Researcher: This site mixes greasy side chains with polar groups and exposed backbone, so a binder must cover the former while finding partners for the latter. The target is a bacterial transcriptional regulator with an XRE-family helix-turn-helix domain.

Target sequence: MTPFGARLRALRAERGLTQADLAARLTVSAAYLSALEHGRRGRPQPGLVMQICGALDLIWDEAETLKALAARSAPRVTLDTGGLSPLATELVNDLADRLPDLDESTLRDLRDLLRRRAAAPRPGRGTRRSSGRAATAPARRS

Starting minibinder: MSEEEREQILRDFREEVYLHIQGTGRIFRDQREDGTLTPELARRALENFDRQLERIIRKHRRLLAQ

Predicted starting complex, target first:
Amino acid sequence: MTPFGARLRALRAERGLTQADLAARLTVSAAYLSALEHGRRGRPQPGLVMQICGALDLIWDEAETLKALAARSAPRVTLDTGGLSPLATELVNDLADRLPDLDESTLRDLRDLLRRRAAAPRPGRGTRRSSGRAATAPARRS
Amino acid sequence: MSEEEREQILRDFREEVYLHIQGTGRIFRDQREDGTLTPELARRALENFDRQLERIIRKHRRLLAQ
């Protein structure tokens, strides 16, 4: 069972819905919904996830969590680095290149580190570039 | 409203419409492959698609009217 399928089942059960009930809301067959929950449809596309979020009337936290889990089952994740510092852009590209080669314990450590440090936002979210120093590309000067 | 804000609203609108089309298309393809796409189910799915599309249009029209 995939992380997406497990979360979908849990969200449905929390609302007291059978698979047939949710399938009707999504205008899909009950068999199709069962396959989604069991992870037999592979990566769910973002459009399908958005329809599911609407059918379950998810609040924004729940919707973002489901989208994130669906994206973890996706063979491709796209990150827009256009507003990020050079260091953040480099990190994103390193992650994209290295993630397939990392073991689960390393991946878990990285995830836990990111979750701990998210409470201390500093770089690059729209104000950092105005200073001009944050480029960090000039490491050669150091 | 600035031109950049207007362009962002239009990009978000196009993206949201594209995602609804993508989701509906995926459902139709999968259920056709499974043999579970009945004419009744397809009709209800298109009605649902239309309703969601109208919600997206209203949302972005309100944003553009600011």

Modeller: All structures and outcomes here are computed, and none comes from an assay. Each candidate is compared with the baseline, the best design so far.

Researcher: What do E16V and G23L do in the binder's first helix?

Modeller: The modelled interaction gets much weaker. E16 lies against target M50, while G23 only grazes target G47, L48 and Q51. Leucine may crowd that spot, but the candidate has no reliable pose and neither edit is isolated.

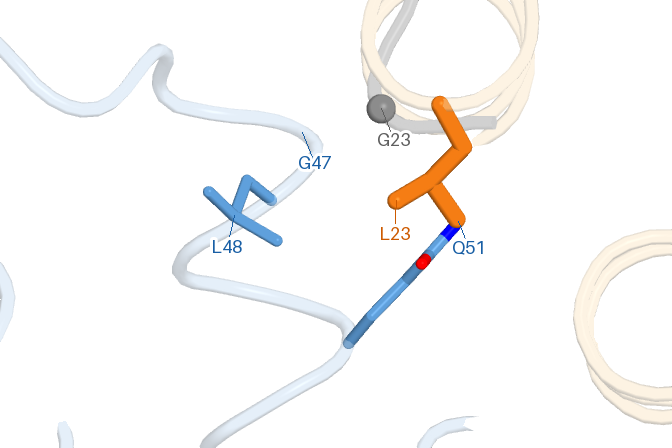
G23L overlaid on the baseline pose near target G47, L48 and Q51, with the old side chain gray, the new orange and the target blue. Only one of the repeated predictions is pictured each time, with dashes for its possible hydrogen bonds; the discussion ignores those that don't recur across predictions.

Researcher: And E16Q, R26M and L41V together?

Modeller: That candidate comes out behind in the prediction, with an uncertain placement. Binder R26 hydrogen-bonds to the backbone of target R41, which methionine's side chain cannot do. Valine also offers less reach than L41, which covers target T27, V28 and S29 from the second helix. Any of the edits could contribute.

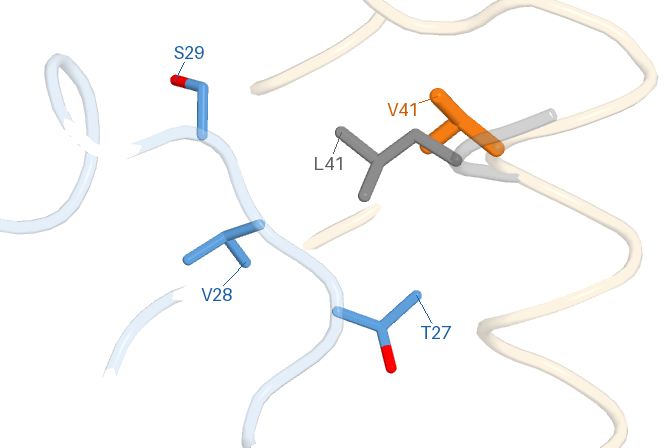
L41V beside target T27, V28 and S29.

Researcher: What about Q22H, G23F and I27D?

Modeller: They are far inferior by the score, and no dependable pose emerges. Binder I27 rests on target V28, Y32 and L48, a greasy patch where burying aspartate would probably be costly. Q22's hydrogen bond to the target G47 backbone is also at risk, as is the space at binder position 23.

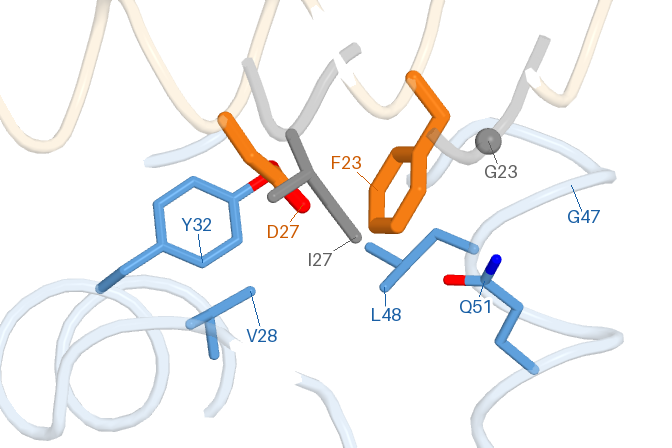
I27D and G23F with target V28, Y32, G47, L48 and Q51.

Researcher: How does E16W fare with D30L?

Modeller: The modelled interface deteriorates sharply, leaving the pose unresolved. Binder D30 hydrogen-bonds to target Y32 and forms a salt bridge with target R41. Leucine can do neither, though the bulky tryptophan may share the blame.

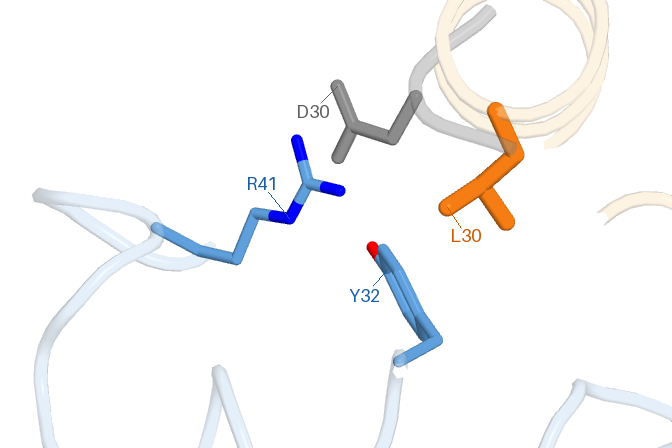
D30L overlaid on the baseline pose by target Y32 and R41.

Researcher: Suppose the edits are Q22A and A45Y.

Modeller: They are expected to reduce affinity greatly. Alanine removes most of the side chain that lies along target Q45, while tyrosine adds bulk where binder A45 just brushes target T27. With no trustworthy pose, the cause stays open.

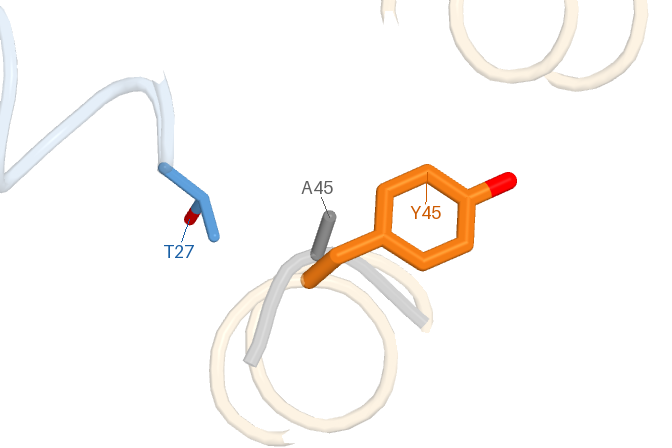
A45Y next to target T27.

Researcher: What happens with Q31W alone?

Modeller: It falls far behind in the prediction. Binder Q31 sits against target V28 and Y32 and hydrogen-bonds to both the backbone and side chain of S29. The new placement is uncertain, but a rigid indole probably cannot reproduce that polar fit.

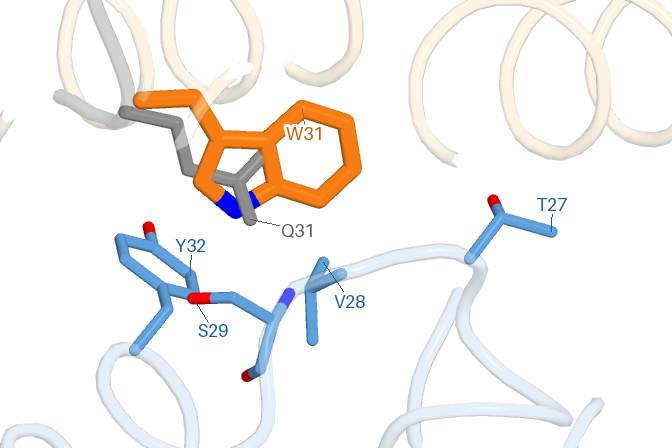
Q31W overlaid on the baseline pose among target T27, V28, S29 and Y32.

Researcher: Take L41E, R44H and Q52E, all in the second helix.

Modeller: The modelled interaction becomes far weaker, without a settled pose. Binder R44 hardly reaches target T27, and Q52 has no lasting contact. That makes the charge replacing L41, beside target V28, the natural suspect, although it is not isolated.

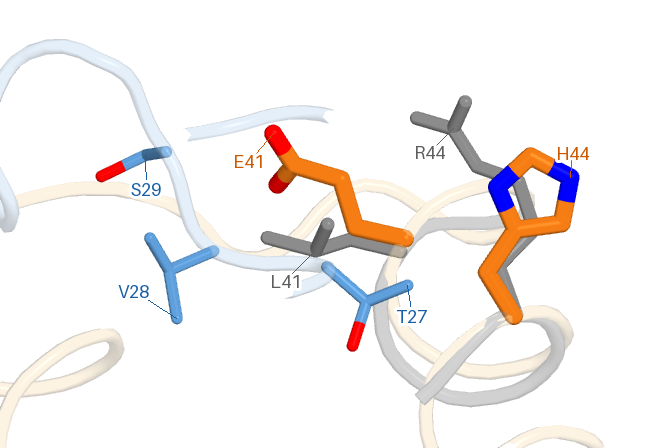
L41E and R44H overlaid on the baseline pose near target T27, V28 and S29.

Researcher: And Q22F with Q52V?

Modeller: This pair is markedly inferior by the score and cannot be placed reliably. Phenylalanine has no polar group to offer the target G47 backbone, which may matter, but the valine's effect cannot be separated.

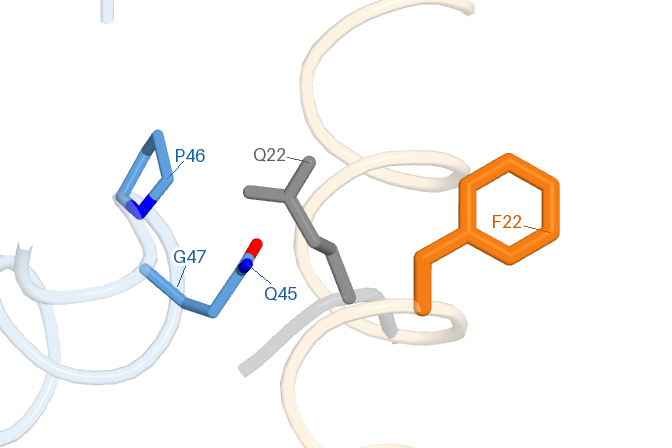
Q22F beside target Q45, P46 and G47.

Researcher: What does I27M do?

Modeller: The modelled interface improves, and this becomes the baseline. Methionine touches the same target residues, V28, Y32 and L48, so the contacts alone don't explain the gain. Its flexible, unbranched chain may settle more comfortably into the patch.

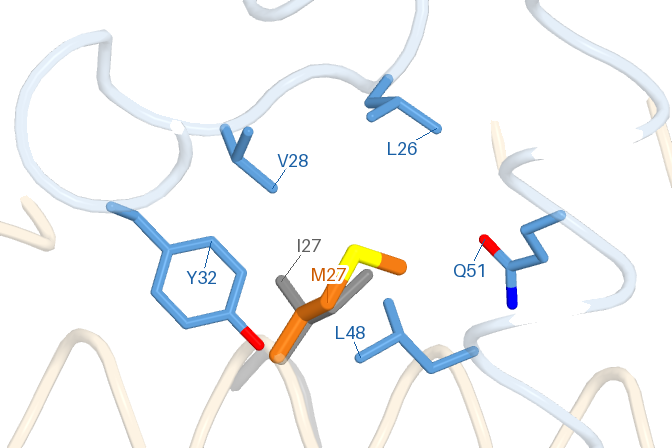
I27M with target L26, V28, Y32, L48 and Q51.

Researcher: How about E16F and G23R?

Modeller: Predicted binding gets much weaker, and the pose is unclear. Again a large residue replaces the glycine facing target G47, L48 and Q51. Crowding would fit leucine, phenylalanine and arginine alike, but each comes with other edits.

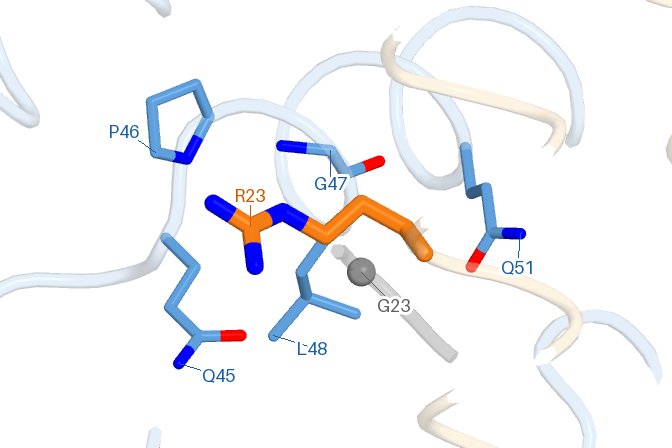
G23R near target Q45, P46, G47, L48 and Q51.

Researcher: What is the effect of L41Y by itself?

Modeller: It is expected to reduce affinity substantially. No convincing pose shows where the ring goes, but it may be too large for the space leucine fills against target T27, V28 and S29.

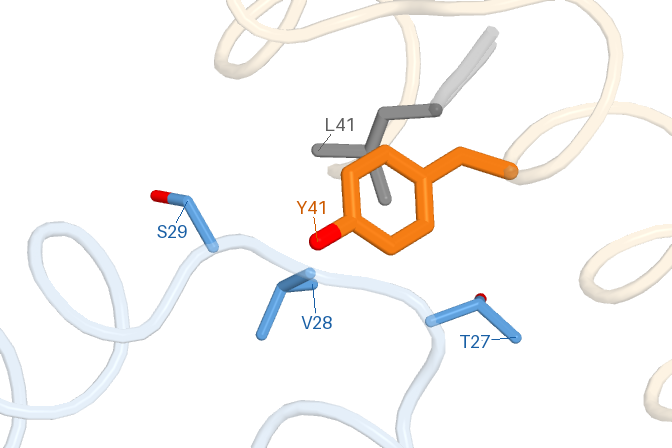
L41Y against target T27, V28 and S29.

Researcher: And L41Q?

Modeller: It comes out far behind in the prediction, also without a secure pose. Glutamine is close to leucine in size, but polar. Taken with the other replacements, this suggests that the spot needs both leucine's shape and its greasiness.

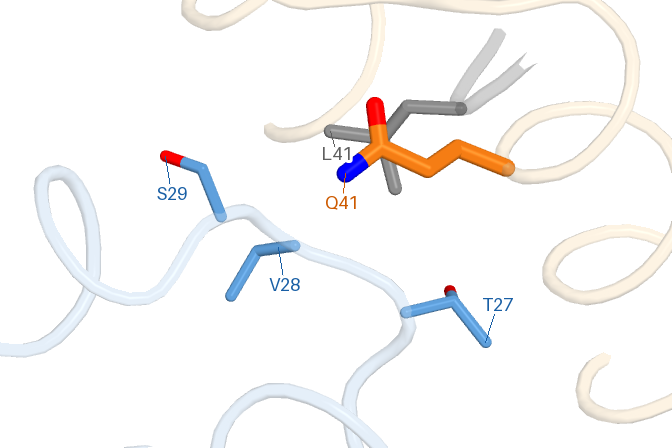
L41Q against target T27, V28 and S29.

Researcher: Where do M27W and A45E lead?

Modeller: The modelled interface deteriorates badly, and the placement is doubtful. Tryptophan may overfill the patch of target V28, Y32 and L48, or glutamate may sit poorly near target T27.

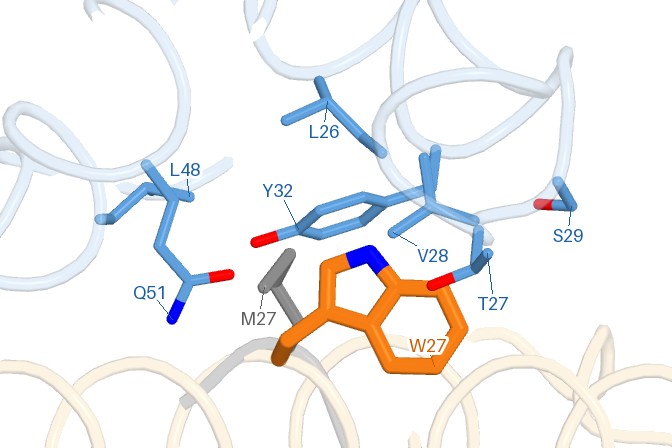
M27W overlaid on the baseline pose among target L26, T27, V28, S29, Y32, L48 and Q51.

Researcher: What about R26Q with the loop edit T36D?

Modeller: The pair is superior by the score, and both edits join the baseline. Binder position 26 trades its hydrogen bond to the target R41 backbone for one to the Q45 backbone, still resting on Q45 and now on L48 too. D36 loses threonine's hydrogen bond to target S29 and only skims S29, A31 and Y32. The contacts point toward glutamine, but neither edit appears alone.

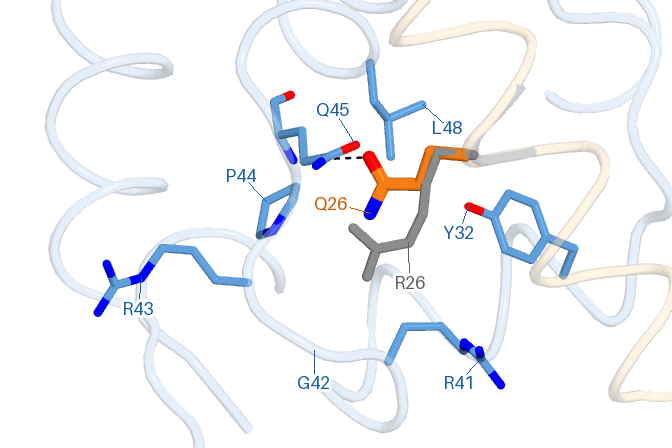
R26Q with target Y32, R41, G42, R43, P44, Q45 and L48.

Researcher: How does L19K compare?

Modeller: The modelled interaction gets weaker. Leucine covers target P46, G47 and M50, whereas lysine keeps G47 and M50 but loses P46. A charged, slender chain probably covers this nonpolar surface less well, so L19 stays.

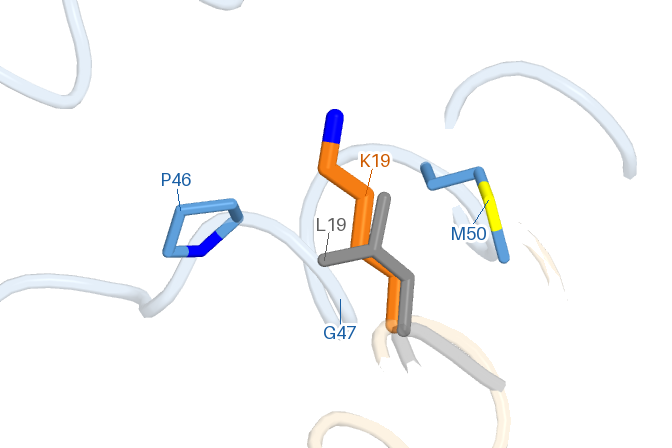
L19K by target P46, G47 and M50.

Researcher: And H20L, Q22E and T24R together?

Modeller: They are expected to enhance affinity, and all are kept. Binder positions 20 and 24 give up their hydrogen bonds to target Q51, but R24 now bonds to the target's L26 and T27 backbone and the T27 side chain. E22 retains glutamine's contacts with target Q45 and G47. Elsewhere, binder Q26 gains a hydrogen bond to the target R43 backbone, while binder M27 touches target Q51 and binder Q52 hydrogen-bonds to it. No single edit can claim the gain.

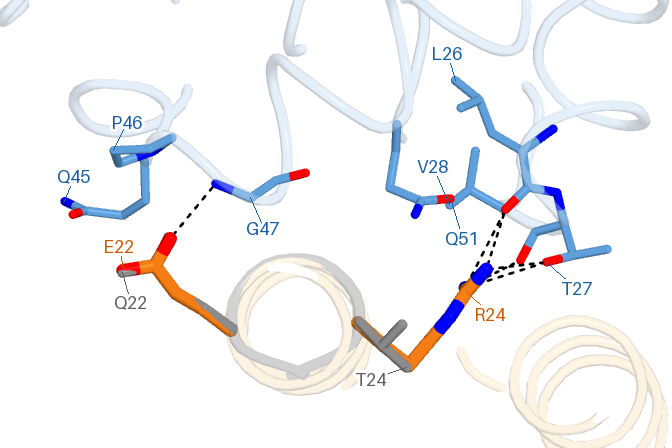
Q22E and T24R with target L26, T27, V28, Q45, P46, G47 and Q51.

Researcher: Which design is best overall?

Modeller: That last candidate, carrying H20L, Q22E, T24R, R26Q, I27M and T36D. It comes out far ahead of the start in the prediction, with a confidently modelled interface.

Final sequence: MSEEEREQILRDFREEVYLLIEGRGQMFRDQREDGDLTPELARRALENFDRQLERIIRKHRRLLAQ

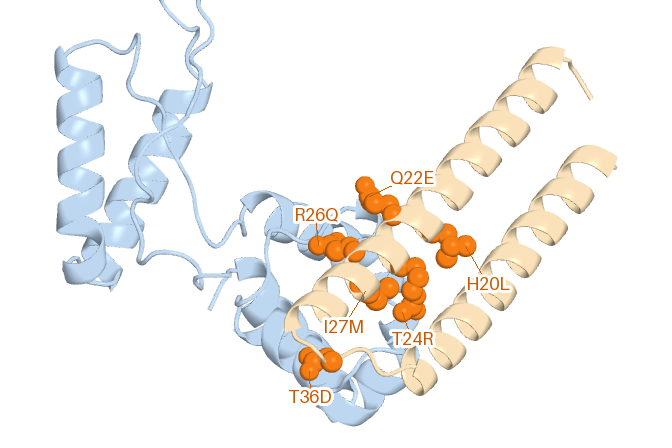
The final complex, with the target pale blue, the binder pale orange and side chains that differ from the start as orange spheres.

Researcher: So what does this target want from a binder?

Modeller: The predictions favor medium-sized nonpolar side chains at the core: binder L19 on target P46 and M50, M27 on target V28, Y32 and L48, and L41 on target T27 through S29. Around them, binder E22, R24, Q26 and Q31 hydrogen-bond to the target's backbone, while the acidic D30, E33 and D34 pair with target R41.

The clearest things to avoid are lysine at binder position 19, tryptophan at 31, and tyrosine or glutamine at 41. More tentatively, since the evidence comes from combined edits, the predictions favor keeping G23 and A45 small, position 30 acidic, and position 27 free of charge or large rings.